Changing a nanobody against a bacterial aminotransferase

A methionine offers a greasy foothold amid the glutamates on a helical face of the target, a putative bacterial N-acetyl-LL-diaminopimelate aminotransferase.

Target sequence: MHQMMAAFKQRRDMFVAGLNEIPGISCRMPRGAFYAFANIRGTGMDSRACADFFLEQAGVACLSGASFGAAGEGFIRFSYANSLENLQEALERIRTALQKR

Starting nanobody: QVQLVESGGGLVQAGGSLRLSCAASRSVPGLRIKGWYRQAPGKQRELVADIYIRSFILYADSVKGRFTIARDNAKNTAYLQMNSLKPEDTAVYYCNAKIFGRETLGLWGQGTQVTVSS

This is the structural model for those sequences.
């Protein structure tokens, strides 16, 4: 029980910090579990285009913030319910795809 | 193809310091040196330090505060600064890397011996 809670906190902290290391992306520490909401306005894409781009060019599934209505525009929802290794891979794929733009 | 080459191991007295280096033999897109593992005789290989991102590094509890990992991406090199060495740090130290791409590949170095005498 304690190990599982510590592992989710560790995954959250690593993933949020990793998103903030990518040019064009920023992310506040989420209050809830399992999801991070990344501000992707710095990429120059709207959230639907950005979600499609991440899926097609980085192989990372995520949800456009526009799916939550107009107030969600500019954001992407990522799940961090994954291993540290898989989260690192996702971050590296996103960084690389954005660099190639 | 690409290989990881460790250096900097040796014999040192307890309380001393060593600096290990791990260099990739050539530049490869997507190559990230992850960190270090170690294996003492008769024991399983264990994590020493792992770099997930620049601001998030995981250290084994047994080395926290004594060991520091750093990465120089321009040189495709990682360093492990080992301070306040203890006899229980005696092991073969292995560098580990990944090549991120369409398929992620793992790499290991040949290892470098660290021996800490009392």
């Amino acid at each position: 029980m304690h190990q599982m809670m510590a592992a989710f906190k560790q995954r959250r902290d690593m993933f949020v910090a990793g998103l903030n290391e990518i040019p064009g992306i920023s992310c506040r520490m989420p209050r809830g579990a399992f999801y991070a909401f990344a501000n992707i306005r710095g990429t120059g894409m709207d959230s639907r285009a950005c979600a499609d781009f991440f899926l097609e060019q980085a192989g990372v599934a995520c949800l456009s913030g526009a799916s939550f209505g107009a107030a969600g525009e500019g954001f992407i929802r990522f799940s961090y319910a994954n291993s540290l290794e898989n989260l690192q891979e996702a971050l590296e794929r996103i960084r690389t795809a954005l660099q190639k733009r | 193809q690409v290989q990881l080459v460790e250096s900097g191991g040796g014999l040192v007295q307890a309380g001393g310091s060593l600096r290990l280096s791990c260099a990739a033999s050539r530049s490869v897109p997507g190559l990230r040196i992850k960190g270090w593992y170690r294996q003492a005789p008769g024991k399983q290989r264990e994590l020493v330090a792992d770099i997930y991102i620049r601001s998030f590094i995981l250290y084994a509890d047994s080395v926290k505060g004594r060991f520091t990992i750093a990465r120089d991406n321009a040189k495709n090199t990682a360093y492990l600064q080992m301070n306040s060495l203890k006899p229980e740090d005696t092991a073969v130290y292995y560098c580990n890397a990944k090549i991120f791409g369409r398929e992620t590949l793992g790499l290991w170095g040949q290892g470098t011996q660290v021996t800490v005498s009392s």

All structures and binding effects here come from computation rather than measurement. Numbering is sequential along each chain, not by an antibody scheme.

Initially, the binder's CDR2 loop gathers Tyr52, Ile53 and Phe56 around target Met14 and hydrogen-bonds to target Glu21. CDR1 and CDR3 meet the target helix bearing Gln88, Glu89, Glu92 and Arg93. Each variant is made from, and compared with, the baseline, meaning the best design so far.

1. What's the binding outcome of R54H with F56M? Prediction: A large reduction. In the baseline, binder Arg54 makes a backbone hydrogen bond to target Glu21, and binder Phe56 rests against target Gln10 and Met14. The variant has no reliable placement. Flexible methionine may replace a flat ring poorly, but either change could be responsible.

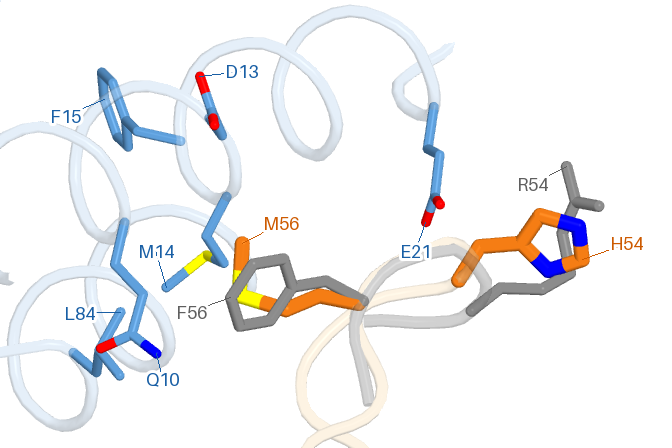
R54H and F56M laid onto the earlier pose near target Met14 and Glu21, with old side chains gray, new ones orange and target residues blue. In every panel, a dashed line is a polar contact in that particular model; the discussion ignores those that don't recur across predictions.

2. Before I order K34T with S55K, do they hurt binding? Prediction: Yes, badly. Binder Lys34 in CDR1 and Ser55 in CDR2 hydrogen-bond to target Gln88 and Glu21, respectively, and no convincing complex emerges once both change. Threonine may be too short to reach, and lysine too long for serine's place despite its complementary charge.

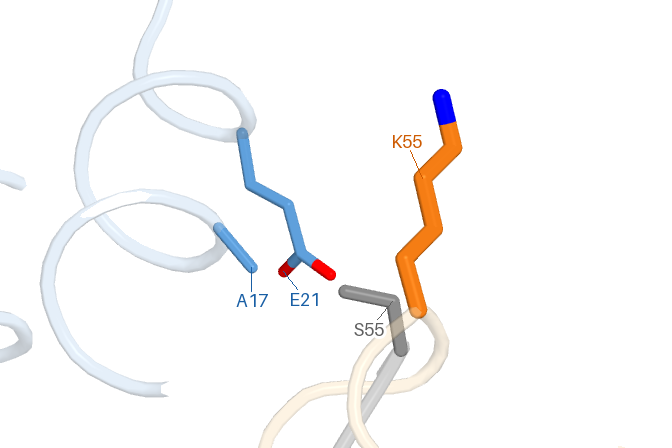
S55K beside target Ala17 and Glu21.

3. Should I53V with F56L be avoided? Prediction: Yes, binding drops. Binder Ile53 touches target Met14, Ala17, Gly18 and Glu21, whereas the smaller valine keeps only Met14. Binder Leu56 retains the phenylalanine's contacts and adds target Leu84, but binder Ser55 loses its hydrogen bonds to Glu21. These losses seem to outweigh new contacts elsewhere.

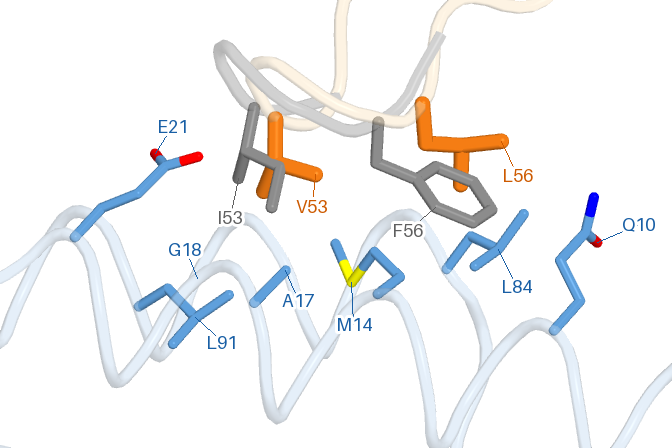
I53V and F56L among target Met14, Ala17, Glu21 and Leu84.

4. Should I expect Y52S, F100R and R102Q to leave binding intact, or alter it? Prediction: Alter it, much for the worse. Binder Tyr52 and Phe100 flank target Gln88, while binder Arg102 has a backbone hydrogen bond to target Arg93. The variant cannot be placed with confidence, plausibly because removing both rings strips away broad packing surfaces.

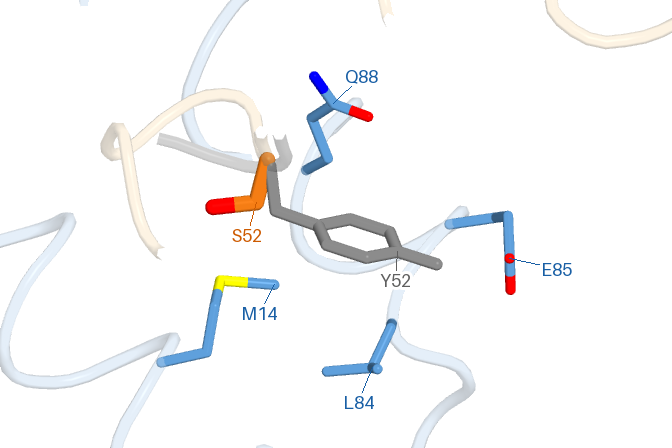
Y52S laid onto the earlier pose near target Met14, Leu84, Glu85 and Gln88.

5. Is this binder improved by Y52L, F56Y and L58N? Prediction: It appears not; binding worsens sharply. The baseline's rings at 52 and 56 both meet target Met14, and its Leu58 grazes target Gln10. Losing a ring while adding polar groups may spoil this greasy patch, though the variant's position is too uncertain to tell.

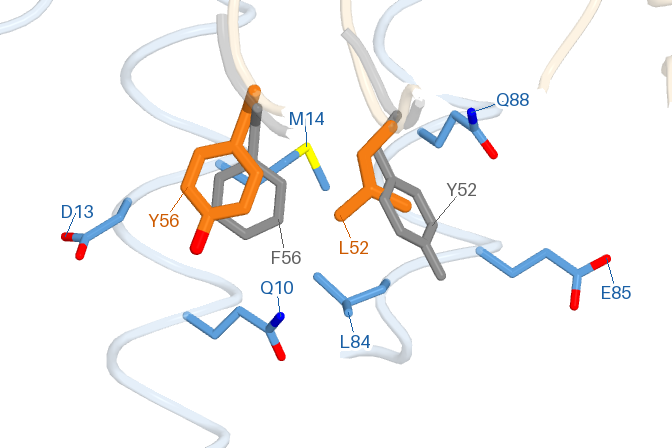
Y52L and F56Y near target Gln10, Met14 and Gln88.

6. What happens to binding with S55H and F56E? Prediction: A large reduction. These replace the binder's hydrogen-bonding serine at target Glu21 and its ring over target Met14, leaving no dependable pose. Glutamate probably suits neither the nonpolar methionine nor the target's nearby acidic Asp13.

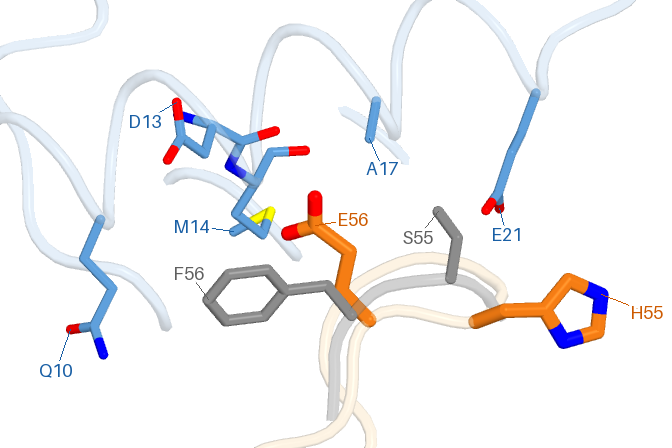
S55H and F56E laid onto the earlier pose near target Asp13, Met14 and Glu21.

7. Before R54N, F100H and G101E go on the order sheet, do they hurt binding? Prediction: Yes, severely. Binder Arg54 and Gly101 make backbone hydrogen bonds to target Glu21 and Arg93, respectively, and binder Phe100 lies along target Gln88, Glu89 and Glu92. No clear binding arrangement remains. A smaller, polar ring and an added acid may fit this glutamate-rich helix poorly.

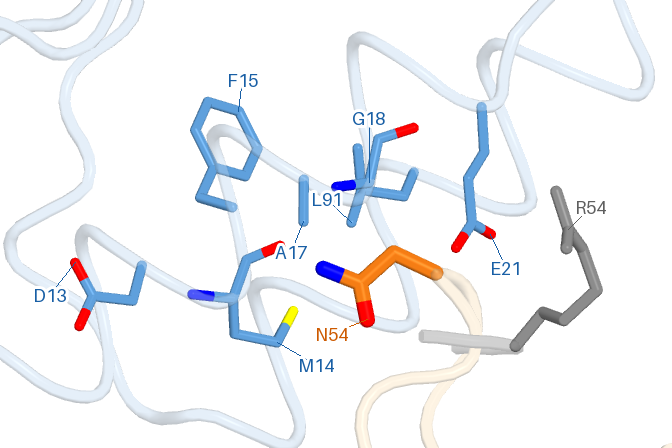
R54N laid onto the earlier pose near target Ala17, Gly18 and Glu21.

8. Should R54H with S55N be avoided? Prediction: Yes, binding drops steeply. Binder Arg54 and Ser55 both hydrogen-bond to target Glu21. Removing a positive charge near that acid might be costly, but without a trustworthy pose the contacts cannot explain the result.

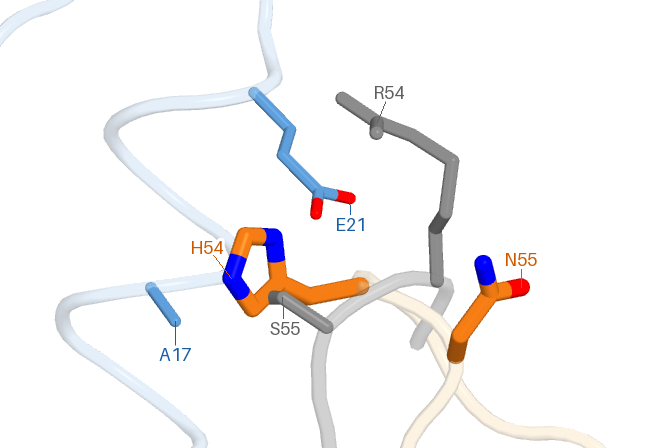
R54H and S55N beside target Ala17 and Glu21.

9. Will I51Q, S55F and K98D leave binding intact, or shift it? Prediction: Shift it, far for the worse. Binder Ile51 and Lys98 only brush target Gln88 and Glu85, respectively. The variant's placement is unresolved, but its Phe55 lacks the hydroxyl that serine offers target Glu21, and its Asp98 could repel Glu85.

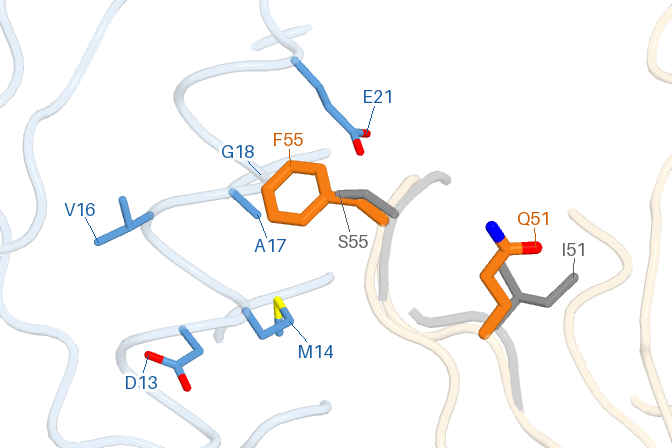
S55F and I51Q laid onto the earlier pose, with target Met14, Ala17 and Glu21.

10. Is this binder improved by S55N with F56W? Prediction: It appears so. Binder Asn55 preserves serine's hydrogen bonds to target Glu21. Binder Trp56 keeps target Gln10 and Met14 and reaches Leu84, although binder Ile53 loses touch with Met14. The broader ring may cover this patch better, but neither change is tested alone. Both enter the baseline.

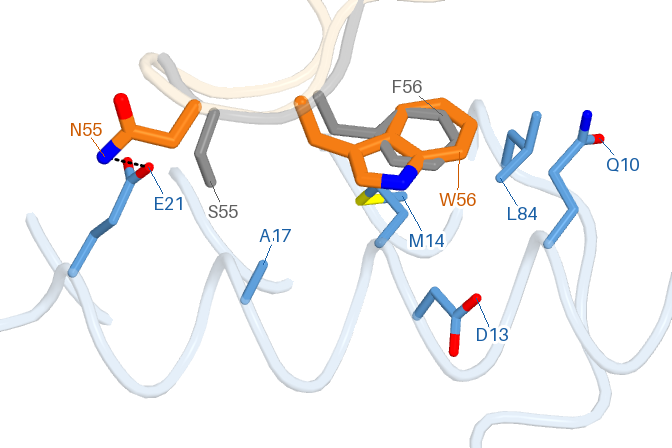
S55N and F56W among target Gln10, Met14, Glu21 and Leu84.

11. What's the binding outcome of R32S with F100M? Prediction: A large reduction. Binder Arg32 in CDR1 forms a salt bridge with target Glu92, which binder Phe100 also touches. The variant finds no reliable seat, perhaps because it gives up both a charge pair and a flat packing surface on the same helix.

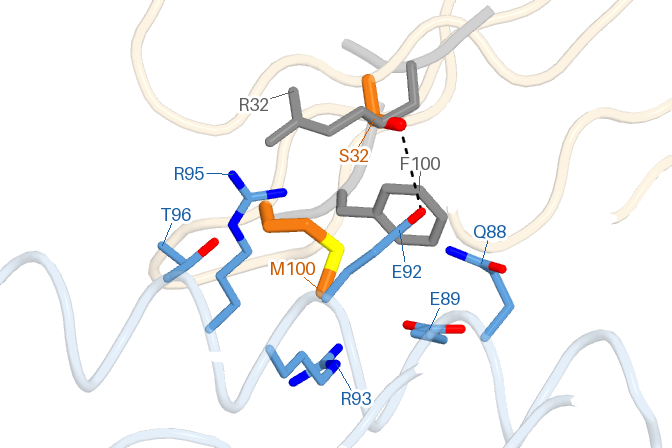
R32S and F100M near target Gln88, Glu89 and Glu92.

12. Before I order I53T with G101R, do they hurt binding? Prediction: No, they help. Binder Thr53 hydrogen-bonds to target Glu21, which isoleucine merely touches, and packs against target Met14 and Gly18 while giving up Ala17. Binder Arg101 keeps glycine's backbone hydrogen bond to target Arg93. Elsewhere, binder Ile51 gains one to target Gln88 and some packing is lost. The new hydroxyl plausibly contributes, though its effect is not isolated. Both changes carry forward.

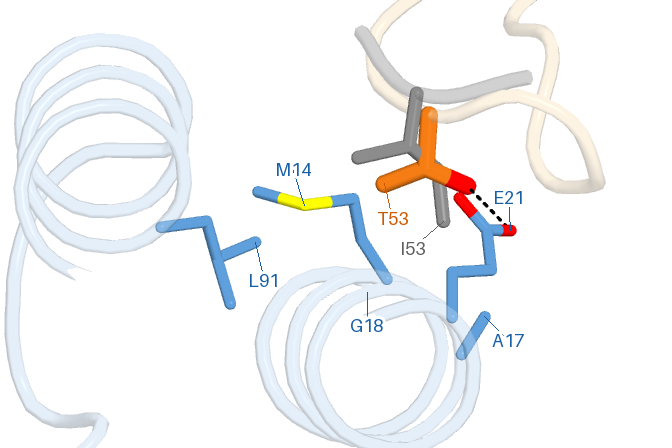
I53T beside target Met14, Gly18 and Glu21.

13. Should Y52T with W56Y be avoided? Prediction: Yes, binding falls sharply. Binder Tyr52 spans target Met14, Leu84, Glu85 and Gln88, while binder Trp56 now covers target Gln10, Asp13, Met14 and Ala17. Shrinking both probably leaves too little surface around the methionine, and no credible complex emerges.

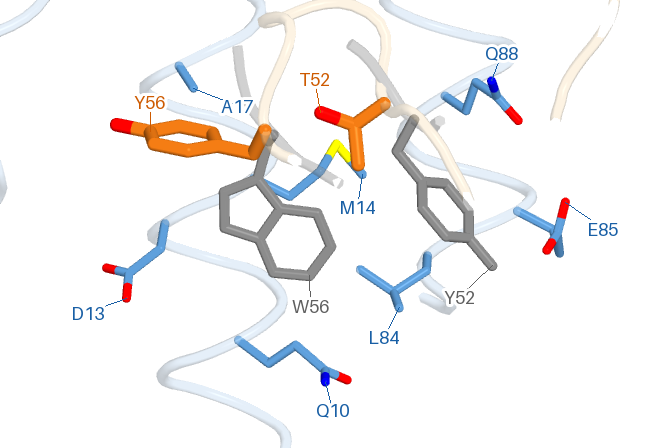
Y52T and W56Y laid onto the earlier pose near target Gln10, Met14 and Gln88.

14. Should I expect T53F with K98L to preserve binding, or alter it? Prediction: Alter it, much for the worse. Binder Phe53 reaches target Ile22, Leu91, Glu92 and Arg95, but gives up threonine's Met14 contact and Glu21 hydrogen bond. Binder Leu98 cannot keep lysine's salt bridge with target Glu85, and binder Lys34 loses its links to target Glu85 and Gln88. The added packing apparently fails to repay these polar losses.

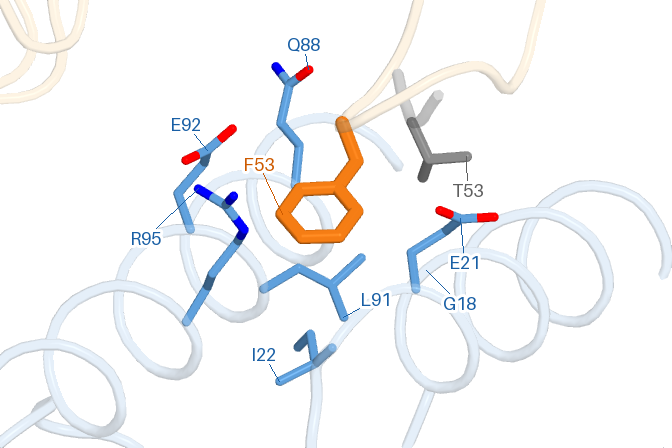
T53F among target Gly18, Ile22, Leu91 and Arg95.

15. Is this binder improved by T53W, L58N and R102D? Prediction: It appears not; binding worsens greatly. Binder Thr53 sits against target Gly18, binder Leu58 skims the site's edge, and binder Arg102 makes a backbone hydrogen bond to target Arg93. The new pose is uncertain. Tryptophan may crowd the helix, and aspartate may be unwelcome on this acidic face.

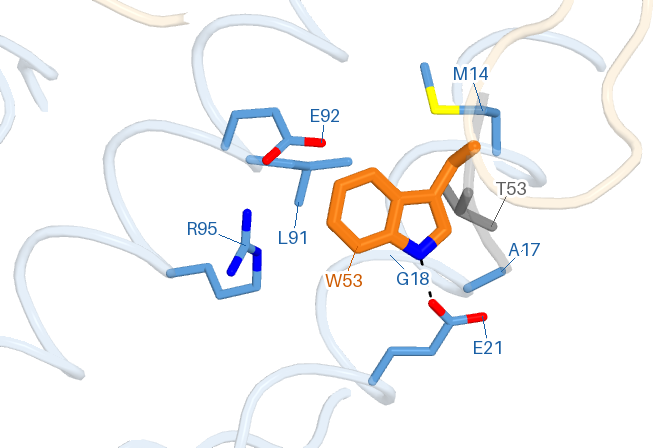
T53W near target Met14, Gly18, Glu21 and Leu91.

16. What happens to binding with G30N, Y52F and R101G? Prediction: An improvement. Binder Phe52 loses tyrosine's hydrogen bond to target Glu85 but keeps its packing and its backbone bond to target Gln88, suggesting the hydroxyl is dispensable. Binder Asn30 grazes target Thr96, where glycine makes no steady contact, and the restored binder Gly101 lacks arginine's backbone bond to target Arg93. Binder Arg32, Lys34 and Trp56 gain packing, which may outweigh the lost polar contacts. No single change can be credited, and all three join the baseline.

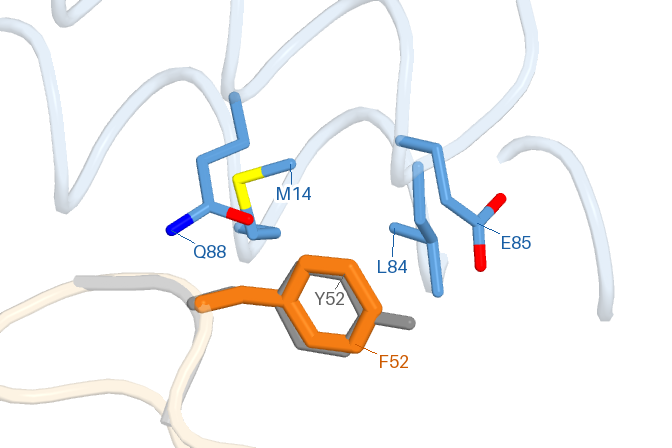
Y52F among target Met14, Leu84, Glu85 and Gln88.

17. Before I order F52W with K98N, do they hurt binding? Prediction: Yes, badly. Binder Phe52 nestles among target Met14, Leu84, Glu85 and Gln88, while binder Lys98 now only brushes Glu85. The variant has no well-defined position. Tryptophan may be too bulky here, or the lost positive charge may matter.

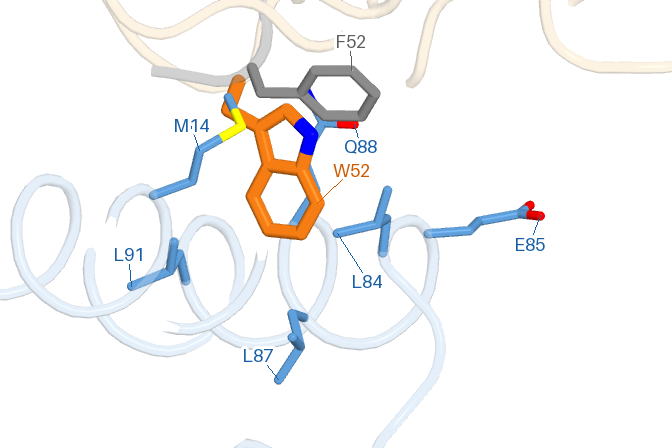
F52W near target Met14, Leu84, Leu87 and Gln88.

The best design is variant 16, which differs from the start by G30N, Y52F, I53T, S55N and F56W. It is predicted to bind far better than the starting nanobody, with a confidently modelled interface.

Final sequence: QVQLVESGGGLVQAGGSLRLSCAASRSVPNLRIKGWYRQAPGKQRELVADIFTRNWILYADSVKGRFTIARDNAKNTAYLQMNSLKPEDTAVYYCNAKIFGRETLGLWGQGTQVTVSS

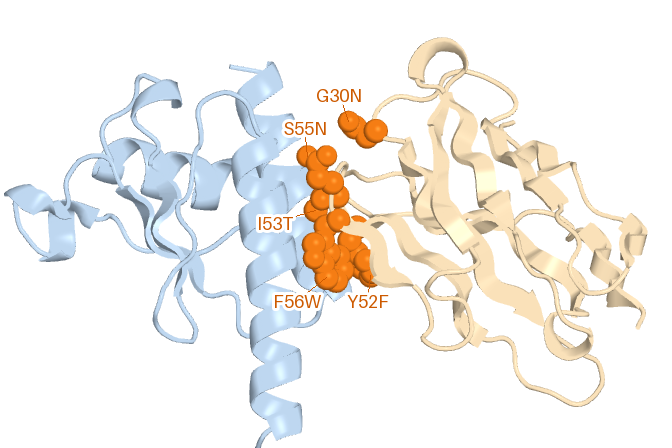
The final complex, with the target pale blue, the binder pale orange and side chains that differ from the start as orange spheres.

What does this target want from a binder? The predictions favor a CDR2 that surrounds target Met14 with aromatic rings, phenylalanine at binder position 52 and tryptophan at 56. Between them, they favor compact polar side chains, Thr53 and Asn55, that hydrogen-bond to target Glu21, supported by a backbone bond from binder Arg54.

On the other helix, the favored design pairs binder Arg32 with target Glu92, binder Lys34 with target Gln88 and binder Thr104 with target Glu89, while binder Phe100 lies across all three target residues.

The predictions disfavor variants that remove the binder's rings at 52, 56 or 100, put tryptophan at 52, place bulky residues at 53 or 55, or add acids against this already acidic face. Because the changes always come in groups, these preferences are inferences from combinations, and S55N shows that the same change can appear in both a predicted loss and a predicted gain.